# Recognizing a mixed helical surface on an HPt domain

A surface that mixes hydrocarbon side chains with acids, amides and hydroxyls sets a binder two tasks. Its nonpolar parts favor close packing, while any polar group covered in the process needs a partner in place of the water it loses. An antibody Fv faced such a surface, mostly helical, on an HPt domain-containing protein from Geoalkalibacter.

Target sequence: MSSNTLPPPVDLTDLIEDLGSQKSVISSLIEQFNIDCPRYVRTLNEAICQKDGAKIEKTAHSMKSLLGIFQALQAYALAEEVEQRGRENKFEGIDALAVELNQEVERVQTYLARF

Starting Fv: VH: EVQLVQSGAEVKKPGASVKVSCKASGYDVIEYSMYWVRQAPGQGLEWIGEIDFENGETNFNEKFKSRATLTVDTSTSTAYLELSSLRSEDTAVYYCARGGPDGYWGQGTLVTVSS VL: DIQMTQSPSSLSASVGDRVTITCKASQNIYILLAWFQQKPGKAPKGLIYSASYLQSGVPSRFSGSGSGTDFTLTISSLQPEDFATYYCQQIAKRPVTFGQGTKVEIK

Backbone model:
């Protein structure tokens, strides 16, 4: 099986079309994502340890907003599942989802670093 | 610190041209565009256009496209706005502002057009 | 063109009050909204960029929130020096457009 069938972690088509040739704007958004999204992953892990469903939901919601800027659909879908589980106070297996989300966020960061 | 220092006030007659300068310091000018914005007395803010310091590319508000010329001199870190065929309604304070998400503005240049 | 609509157009508040100003974009601007303050006879001064990030040197009583089309500037405890007109600006699409301004008066 090919290990290279995974879709790209982001889709910058709309962002590039909207911002045109202003590299400083897109690079500023990437810098802010690189600061905020890892911090949200840490906050999320703390909330999971505390079994704080409301904080899990709120943190995952904030992550979705940032991921949506770059159309990071795989990371977005994981954050959406974590958000749902936080909303419903369903903590079984949520640690594994949080690990997957962090890995996908790192994939996004690596891809954006080339931009 | 980022600073944008503009040329002094101008008094012009209808039909004349005006050229306003904006000298930038405290950052690498080729990483950003320069916006030009005007504010008529007691009115809101109106974007005239922008110029990329690196390659000289411009975008204009269609309202000004036929009368506005934007240029840059990278060696002096200075941007210029020239507005031709002046009318009394062009009386305003003209600002330069660094393009991008964060807001740094020049002190403004009053241009008065009167017969 | 993206229309930016601020609410309210003006307000009066007392020192120490919490002040909230809204800005609505006619279409998605992501987080590409800035807030700035302008006092009479002065150039605009940047407060908030990218919807929620405090510009350097701006007091922490200023905060911003929102994404997409609905944005808010909050002053948590109004001070005498906060009398000014506040504008939002979008840079997502050309032409760059501004809200009409919100004048904050202390009473």
């Amino acid at each position: 099986m090919s290990s290279n069938t995974l879709p790209p972690p982001v889709d910058l088509t709309d962002l590039i079309e909207d911002l045109g040739s202003q590299k400083s704007v897109i690079s500023s958004l990437i810098e802010q994502f690189n600061i905020d999204c890892p911090r949200y992953v840490r906050t999320l892990n703390e909330a999971i340890c505390q079994k704080d469903g409301a904080k899990i939901e709120k943190t995952a919601h904030s992550m979705k907003s940032l991921l949506g800027i770059f159309q990071a659909l795989q990371a977005y879908a994981l954050a959406e599942e974590v958000e749902q589980r936080g909303r419903e106070n369903k903590f079984e297996g949520i640690d594994a989802l949080a690990v997957e989300l962090n890995q996908e966020v790192e994939r996004v960061q690596t891809y954006l670093a080339r931009f | 610190e980022v600073q944008l220092v503009q040329s002094g006030a101008e008094v012009k007659k209808p039909g004349a041209s005006v050229k306003v300068s904006c000298k930038a310091s405290g950052y690498d000018v080729i990483e950003y565009s320069m916006y030009w914005v005007r504010q008529a007395p007691g009115q809101g803010l109106e974007w005239i256009g922008e110029i990329d310091f690196e390659n000289g590319e411009t975008n204009f508000n269609e309202k000004f496209k036929s009368r506005a010329t934007l240029t840059v001199d990278t060696s002096t870190s200075t941007a210029y706005l020239e507005l031709s065929s002046l009318r009394s309604e062009d009386t305003a304070v003209y600002y330069c502002a660094r393009g991008g998400p964060d807001g740094y503005w020049g002190q403004g240049t009053l241009v008065t057009v009167s017969s | 063109d993206i229309q930016m609509t601020q609410s309210p157009s003006s307000l009066s508040a007392s020192v120490g009050d919490r002040v909230t100003i809204t800005c609505k974009a006619s279409q998605n601007i992501y987080i590409l909204l800035a807030w700035f303050q302008q006092k009479p006879g002065k150039a605009p001064k940047g407060l908030i960029y990218s919807a929620s990030y405090l510009q350097s040197g701006v007091p922490s009583r200023f905060s911003g929130s929102g994404s997409g089309t609905d944005f808010t500037l909050t002053i948590s405890s109004l001070q005498p020096e906060d009398f000014a007109t506040y504008y939002c600006q979008q840079i997502a699409k050309r032409p760059v457009t501004f809200g009409q301004g919100t004048k904050v008066e202390i009473k």

All structures were computer models, and each effect on binding was predicted by evaluating them, with nothing measured. Residues are numbered sequentially along each chain, without an antibody numbering scheme, and binder residues are marked VH or VL.

At the start, VL Ile31 and VL Leu32 lay against a nonpolar patch formed by target Leu19, Leu29 and Ile69, and VH Pro101 rested on target Val25 and Ser28. VL Ser50 and VL Tyr53 hydrogen-bonded to target Gln32 and Asp36, respectively. Each variant was built on, and compared with, the best design so far, called the parent sequence.

## CDR-L3 and target residues 18 to 22

Replacing VL Ala92 with Leu increased predicted affinity. Both side chains only grazed target Asp18 and Leu19, so direct contact did not explain the gain. Nearby, VL Lys93 now packed against target Asp18 and VL Tyr30 against target Gly68, while VL Leu32 lost touch with target Leu19. The larger residue may have adjusted how the light-chain loops sat. This variant became the parent sequence.

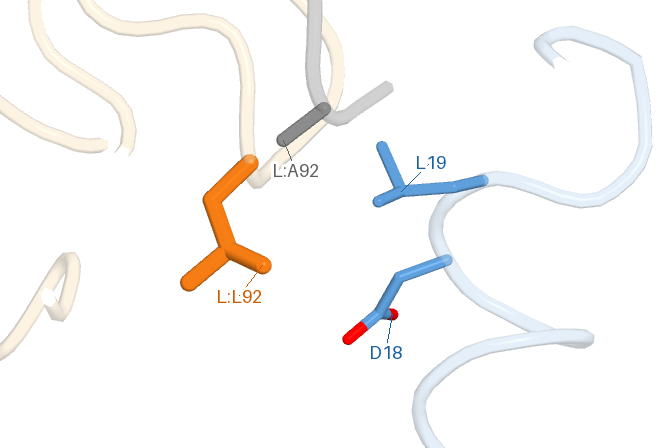
VL Ala92 to Leu beside target Asp18 and Leu19, with the old side chain in gray, the new one in orange and target residues in blue. Dashes in these pictures mark polar contacts in a single prediction; the description keeps to bonds found in a majority of the models.

The next variant combined VH Tyr35 to Leu with VL Arg94 to Gly, and predicted affinity decreased. The tyrosine had hydrogen-bonded to target Gln22 and the arginine had packed against it, whereas neither new residue kept a steady contact. Leaving that amide with fewer partners probably cost something, although the two replacements could not be separated. Neither was kept.

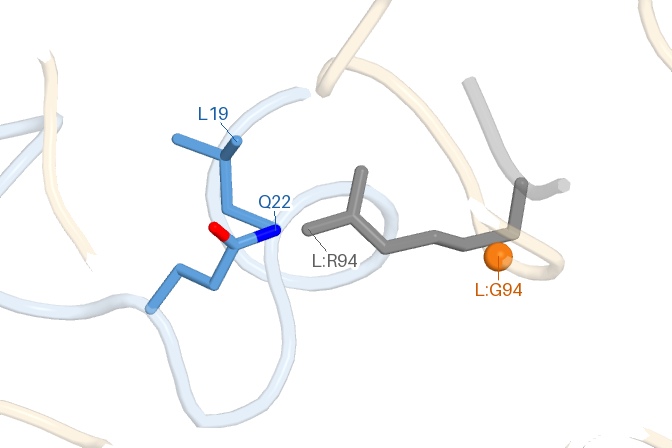
VL Arg94 to Gly, with target Leu19 and Gln22.

## The flanks of the central helix

VL Tyr49 to Glu brought a large decrease in predicted affinity, and the parent sequence stood. This framework tyrosine had only brushed target Gln32, yet with glutamate the complex could not be modelled reliably. So light a contact hardly accounted for the loss. The ring may have supported neighboring loops, or a carboxylate may have been unwelcome near a helix bearing target Asp36.

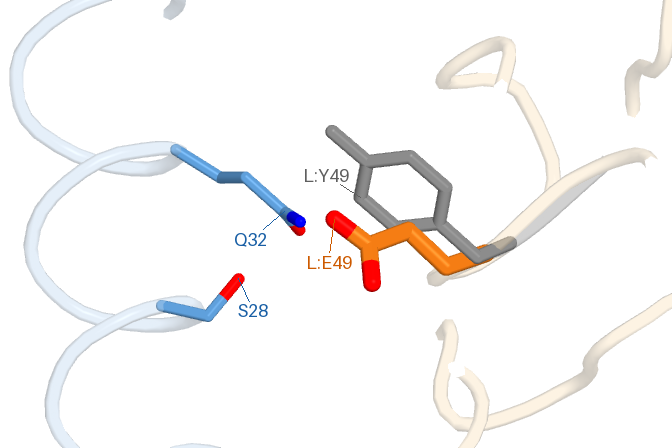
VL Tyr49 to Glu, with target Ser28 and Gln32.

With VH Ile30 to Phe, predicted affinity was essentially unchanged. A backbone hydrogen bond to target Lys23 gave way to a glancing contact with the same residue. The aromatic ring apparently found little to pack against, and isoleucine was retained.

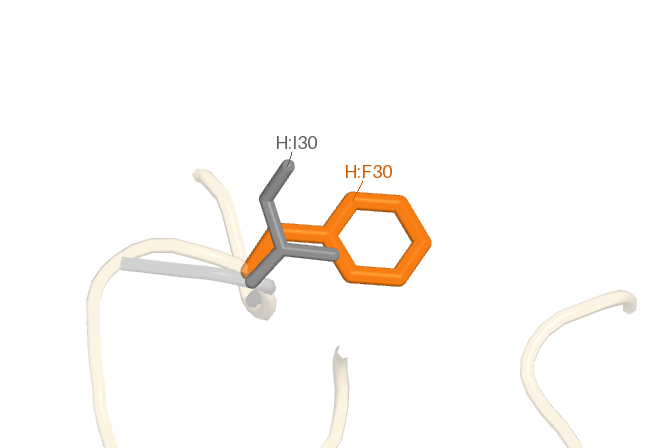
VH Ile30 to Phe, with no target residue near enough to be drawn.

VH Pro101 to Leu also left predicted affinity about level. Proline had packed on target Val25 and Ser28, but leucine found no consistent contact, and VL Ile91 lost its packing on target Val25. Meanwhile VH Asp52 reached target Ser21 and the backbone of VH Gly100 hydrogen-bonded to target Gln22. These shifts may have offset one another. The replacement was not adopted.

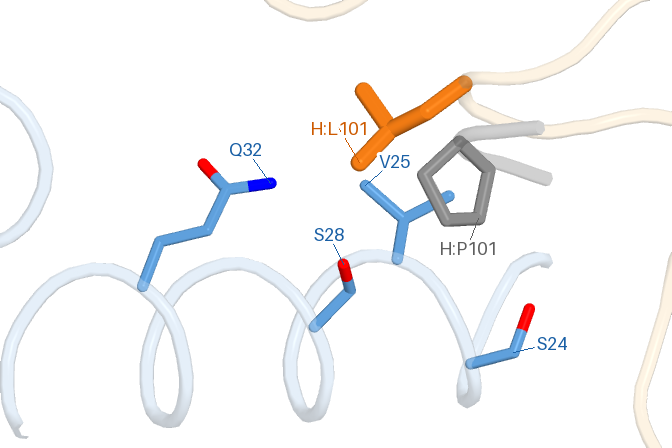
VH Pro101 to Leu, with target Ser24, Val25, Ser28 and Gln32.

## CDR-L1 and the nonpolar patch

When VH Glu31 to Asp was paired with VL Leu32 to Trp, predicted affinity decreased sharply. The glutamate had lightly touched target Lys23 and Ser24, and the leucine had packed on target Leu29. The variant gave no dependable binding geometry and was discarded. Crowding by the bulky indole was a plausible cause, though this pair did not isolate it.

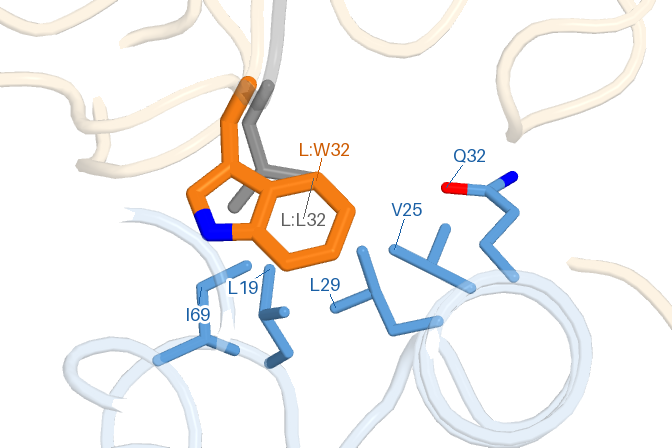
VL Leu32 to Trp, laid onto the parent's pose, with target Leu19, Val25, Leu29, Gln32 and Ile69.

VH Gly99 to Tyr together with VL Tyr30 to Arg increased predicted affinity. Where glycine had skimmed target Gln22 and Ser24, the new ring packed on target Gln22 and Val25. VL Tyr30 had lain on target Gly68 and Ile69; arginine packed on target Leu15 and Ile69 and hydrogen-bonded to the Ile69 backbone, a combination suited to its hydrocarbon stem and polar tip.

VL Leu32 also gained packing on target Leu19 and Val25, and VL Leu92 on target Leu19, suggesting a closer overall fit. The credit could not be divided, and both replacements entered the parent sequence.

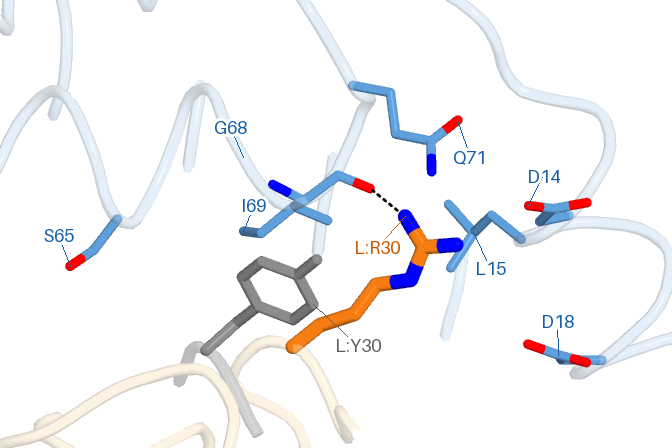
VL Tyr30 to Arg, with target residues including Leu15, Asp18, Gly68 and Ile69.

## Polar partners for Gln32, Asp18 and Gln22

A large decrease in predicted affinity followed VL Tyr49 to Glu combined with VL Ser50 to His. The parent's tyrosine had grazed target Gln32 and its serine had hydrogen-bonded to it, but the variant could not be placed with confidence and was dropped. Histidine may have been too large to reproduce serine's bond. However, glutamate alone had already been very damaging, so histidine's own effect remained unknown.

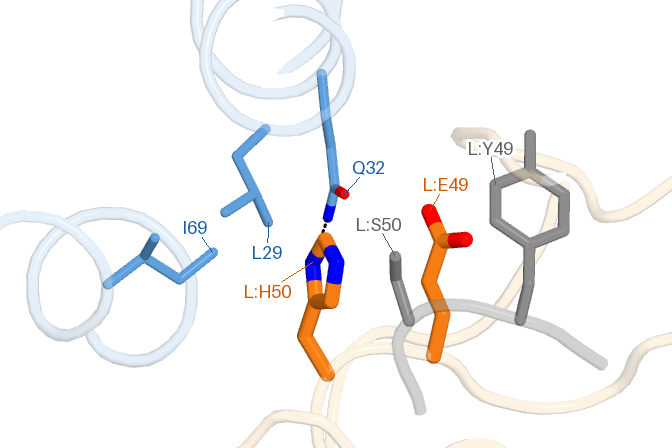
VL Ser50 to His and VL Tyr49 to Glu, with target Leu29, Gln32 and Ile69.

VL Arg94 to Asn, made alone, greatly decreased predicted affinity. In this parent sequence the arginine hydrogen-bonded to the backbone of target Asp18, while asparagine made no lasting contact. Asparagine can also donate hydrogen bonds, but it is shorter and uncharged, so reach or positive charge probably mattered. Arginine stayed.

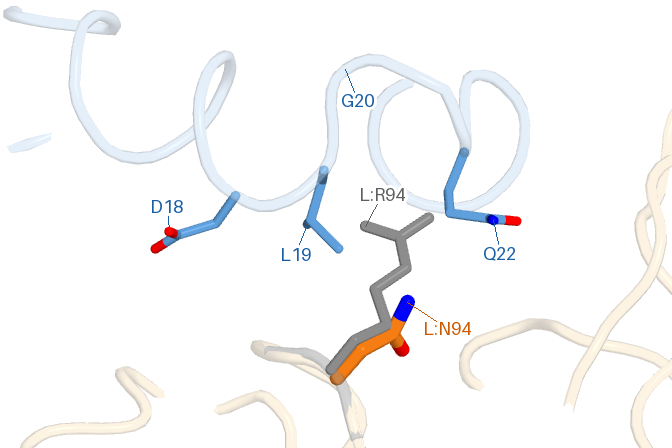
VL Arg94 to Asn, with target Asp18, Leu19, Gly20 and Gln22.

Predicted affinity decreased steeply with VH Ser33 to Asp and VL Leu92 back to Ala. Aspartate preserved serine's hydrogen bond to target Gln22, but alanine barely reached target Asp18 and Leu19, where leucine had by then been packing. VL Arg94 exchanged its bond to the target Asp18 backbone for one to target Ser21, and VL Arg30 formed a salt bridge with target Asp18.

That new ion pair was not enough. The loss agreed with the earlier preference for leucine, although partly burying a new carboxylate may have contributed. The pair was rejected.

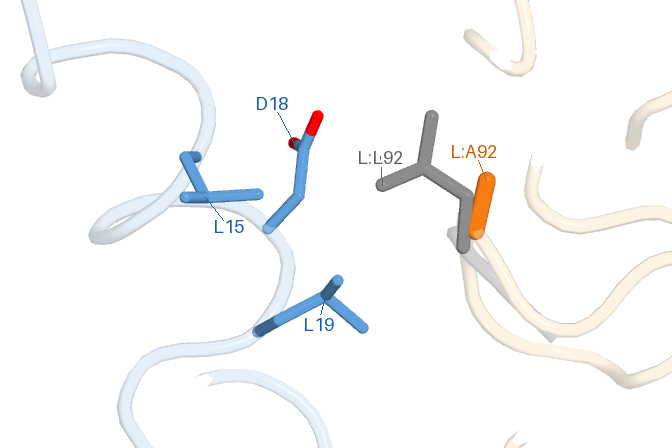
VL Leu92 to Ala, with target Leu15, Asp18 and Leu19.

VH Tyr99 to Ser with VL Arg94 to Leu produced a major decrease in predicted affinity and was set aside. The parent's ring had covered target Gln22 and Val25, and its arginine had bonded to the target Asp18 backbone. No reliable model of the variant complex emerged. Serine offers little packing surface and a leucine side chain cannot hydrogen-bond, so either replacement could have been responsible.

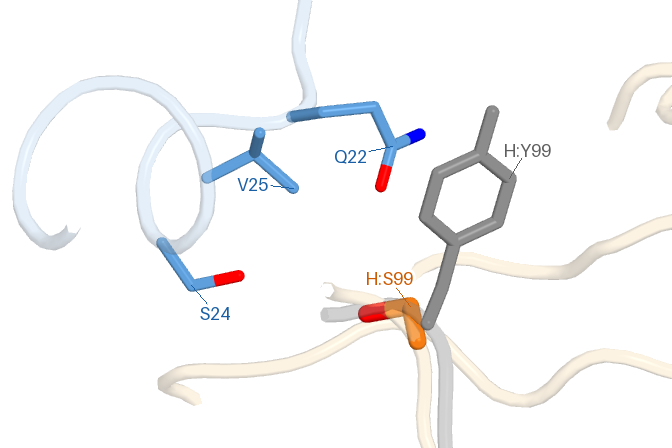
VH Tyr99 to Ser, laid onto the parent's pose, with target Gln22, Ser24 and Val25.

## The heavy chain along Ser24 to Leu29

Combining VH Glu31 to Asp with VH Pro101 to Leu increased predicted affinity. Glutamate had only brushed target Ser24, whereas the aspartate residue made a backbone hydrogen bond to it. Leucine kept proline's packing on target Val25 and Ser28 and extended it to target Leu29. Some light-chain packing lapsed: VL Arg30 left target Leu15, VL Ile31 left target Leu29, and VL Leu32 left target Val25.

Leucine alone had been neutral in an earlier parent, so any benefit from it presumably depended on VH Asp31 or the intervening replacements. The result also made tryptophan the likelier problem in the earlier variant containing VH Asp31. Both new residues were carried forward.

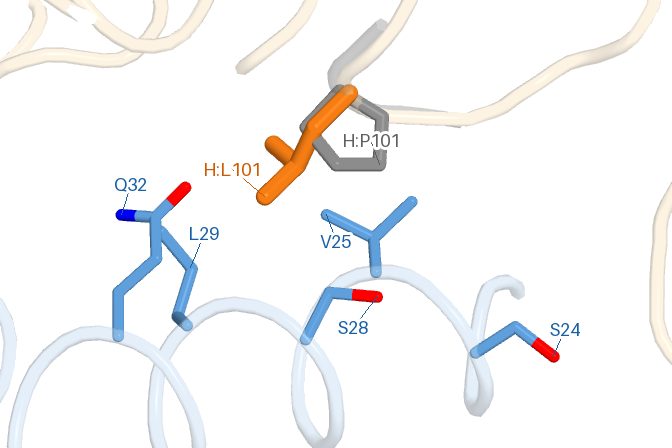
VH Pro101 to Leu, with target Ser24, Val25, Ser28, Leu29 and Gln32.

VH Tyr32 to Lys with VH Leu101 to Ile decreased predicted affinity markedly. Lysine traded the ring's packing on target Ser24 for a hydrogen bond. Isoleucine, which branches closer to the backbone than leucine, still met target Val25 and Ser28 but no longer reached Leu29. VL Arg30 and VL Ile31 regained their packing on target Leu15 and Leu29, respectively. Lost heavy-chain packing may have outweighed these gains, and the parent sequence was kept.

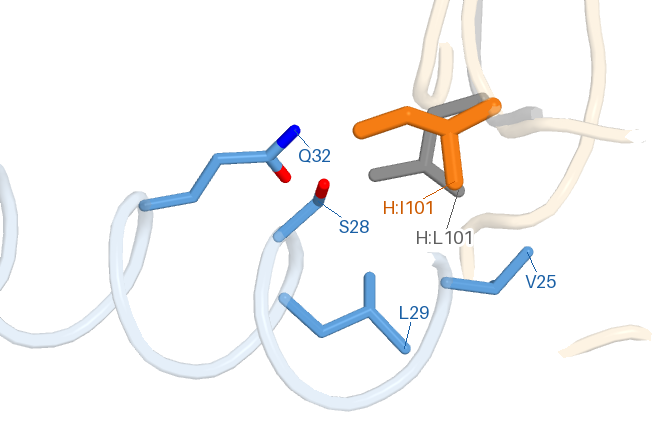
VH Leu101 to Ile, with target Val25, Ser28, Leu29 and Gln32.

## The light-chain loops and the heavy-chain rim

VL Arg94 to Asn was tried in the updated parent sequence, and predicted affinity again decreased greatly. Arginine had still been bonded to the target Asp18 backbone, and with asparagine no trustworthy pose was found. The remodelled heavy chain apparently could not compensate, so arginine remained.

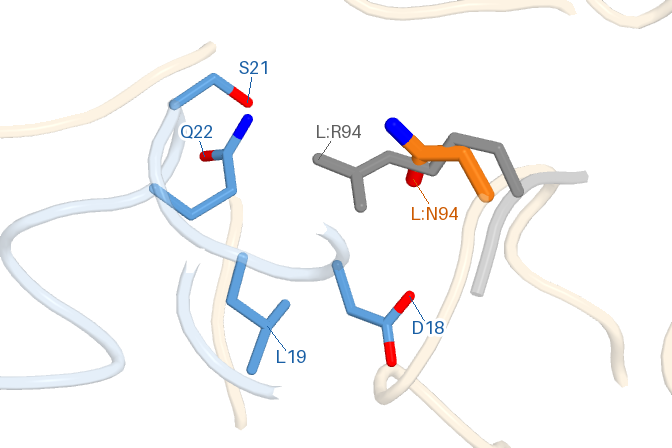
VL Arg94 to Asn, laid onto the parent's pose, with target Asp18, Leu19, Ser21 and Gln22.

Returning VL Arg30 to Tyr alongside VL Leu32 to Val caused a large decrease in predicted affinity. Tyrosine packed on target Gly68 and Ile69 and hydrogen-bonded to target Gln71, but arginine's bond to the Ile69 backbone was gone. Valine only grazed target Leu29, whereas leucine had packed on both Leu19 and Leu29.

VL Leu92 also lost its packing on target Asp18 and Leu19, though VL Ile91 gained target Val25. The shorter valine may have left the patch underfilled, but its share of the loss was uncertain. Neither replacement was retained.

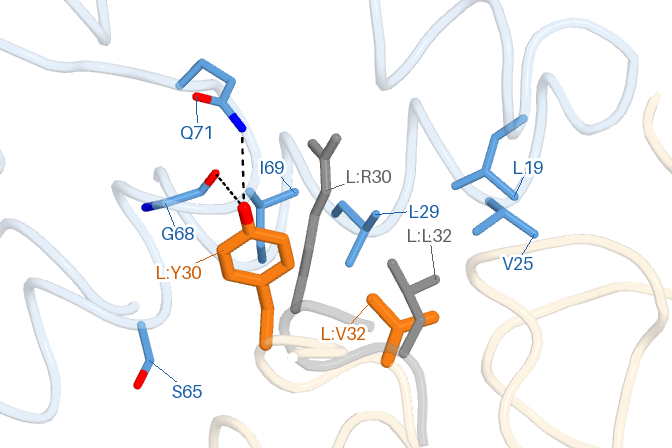
VL Arg30 to Tyr and VL Leu32 to Val, with target residues including Leu19, Leu29, Gly68, Ile69 and Gln71.

VH Ile30 to Thr made no appreciable difference to predicted affinity. Neither residue held a steady contact with the target. Together with the phenylalanine result, this suggested a tolerant position outside the main interface. The parent sequence was left as it was.

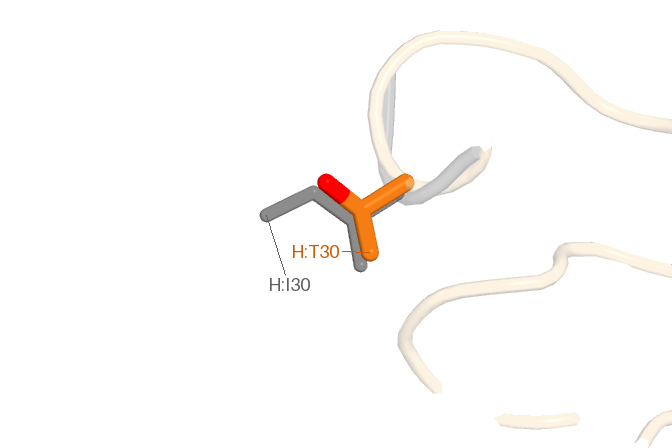
VH Ile30 to Thr, with no target residue close enough to appear.

## What the site asked of a binder

The best design carried VH Asp31, Tyr99 and Leu101 with VL Arg30 and Leu92. Its predicted affinity was far higher than that of the starting Fv, and its interface was modelled with moderate confidence.

Final Fv: VH: EVQLVQSGAEVKKPGASVKVSCKASGYDVIDYSMYWVRQAPGQGLEWIGEIDFENGETNFNEKFKSRATLTVDTSTSTAYLELSSLRSEDTAVYYCARYGLDGYWGQGTLVTVSS VL: DIQMTQSPSSLSASVGDRVTITCKASQNIRILLAWFQQKPGKAPKGLIYSASYLQSGVPSRFSGSGSGTDFTLTISSLQPEDFATYYCQQILKRPVTFGQGTKVEIK

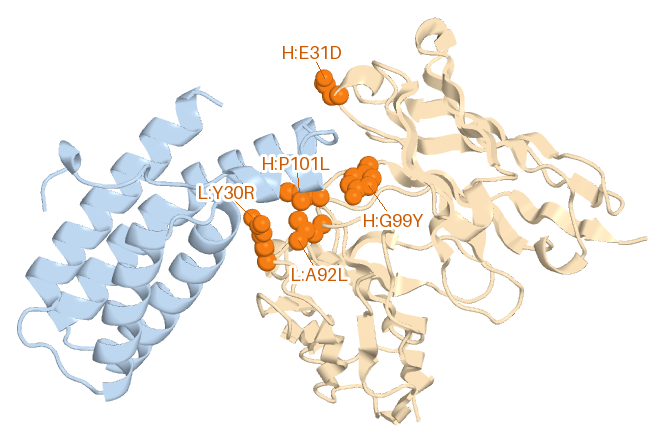
The final complex, with the target in pale blue, the binder in pale orange and side chains that differ from the start as orange spheres.

The predictions favored leucines around the nonpolar patch: VL Leu92 on target Asp18 and Leu19, VL Leu32 on target Leu19 and Leu29, and, in the final context, VH Leu101 on target Val25, Ser28 and Leu29. They also favored designs with aromatic rings at VH 99, over target Gln22 and Val25, and VH 32, over target Ser24. Long, basic side chains suited VL 94 and VL 30, where arginines reached the backbones of target Asp18 and Ile69.

Other polar partners in the final model included VH Asp31 for target Ser24, VH Ser33 and Glu50 for target Gln22, VL Lys93 for target Asp18, and VL Ser50 and Tyr53 for target Gln32 and Asp36. None of these was tested alone.

Single replacements supported VL Leu92 and argued most clearly against glutamate at VL 49 and asparagine at VL 94, while VH 30 appeared free to vary. Paired replacements suggested, less certainly, avoiding larger or smaller residues at VL 32, a small residue at VH 99, and trading snug packing for an extra polar bond.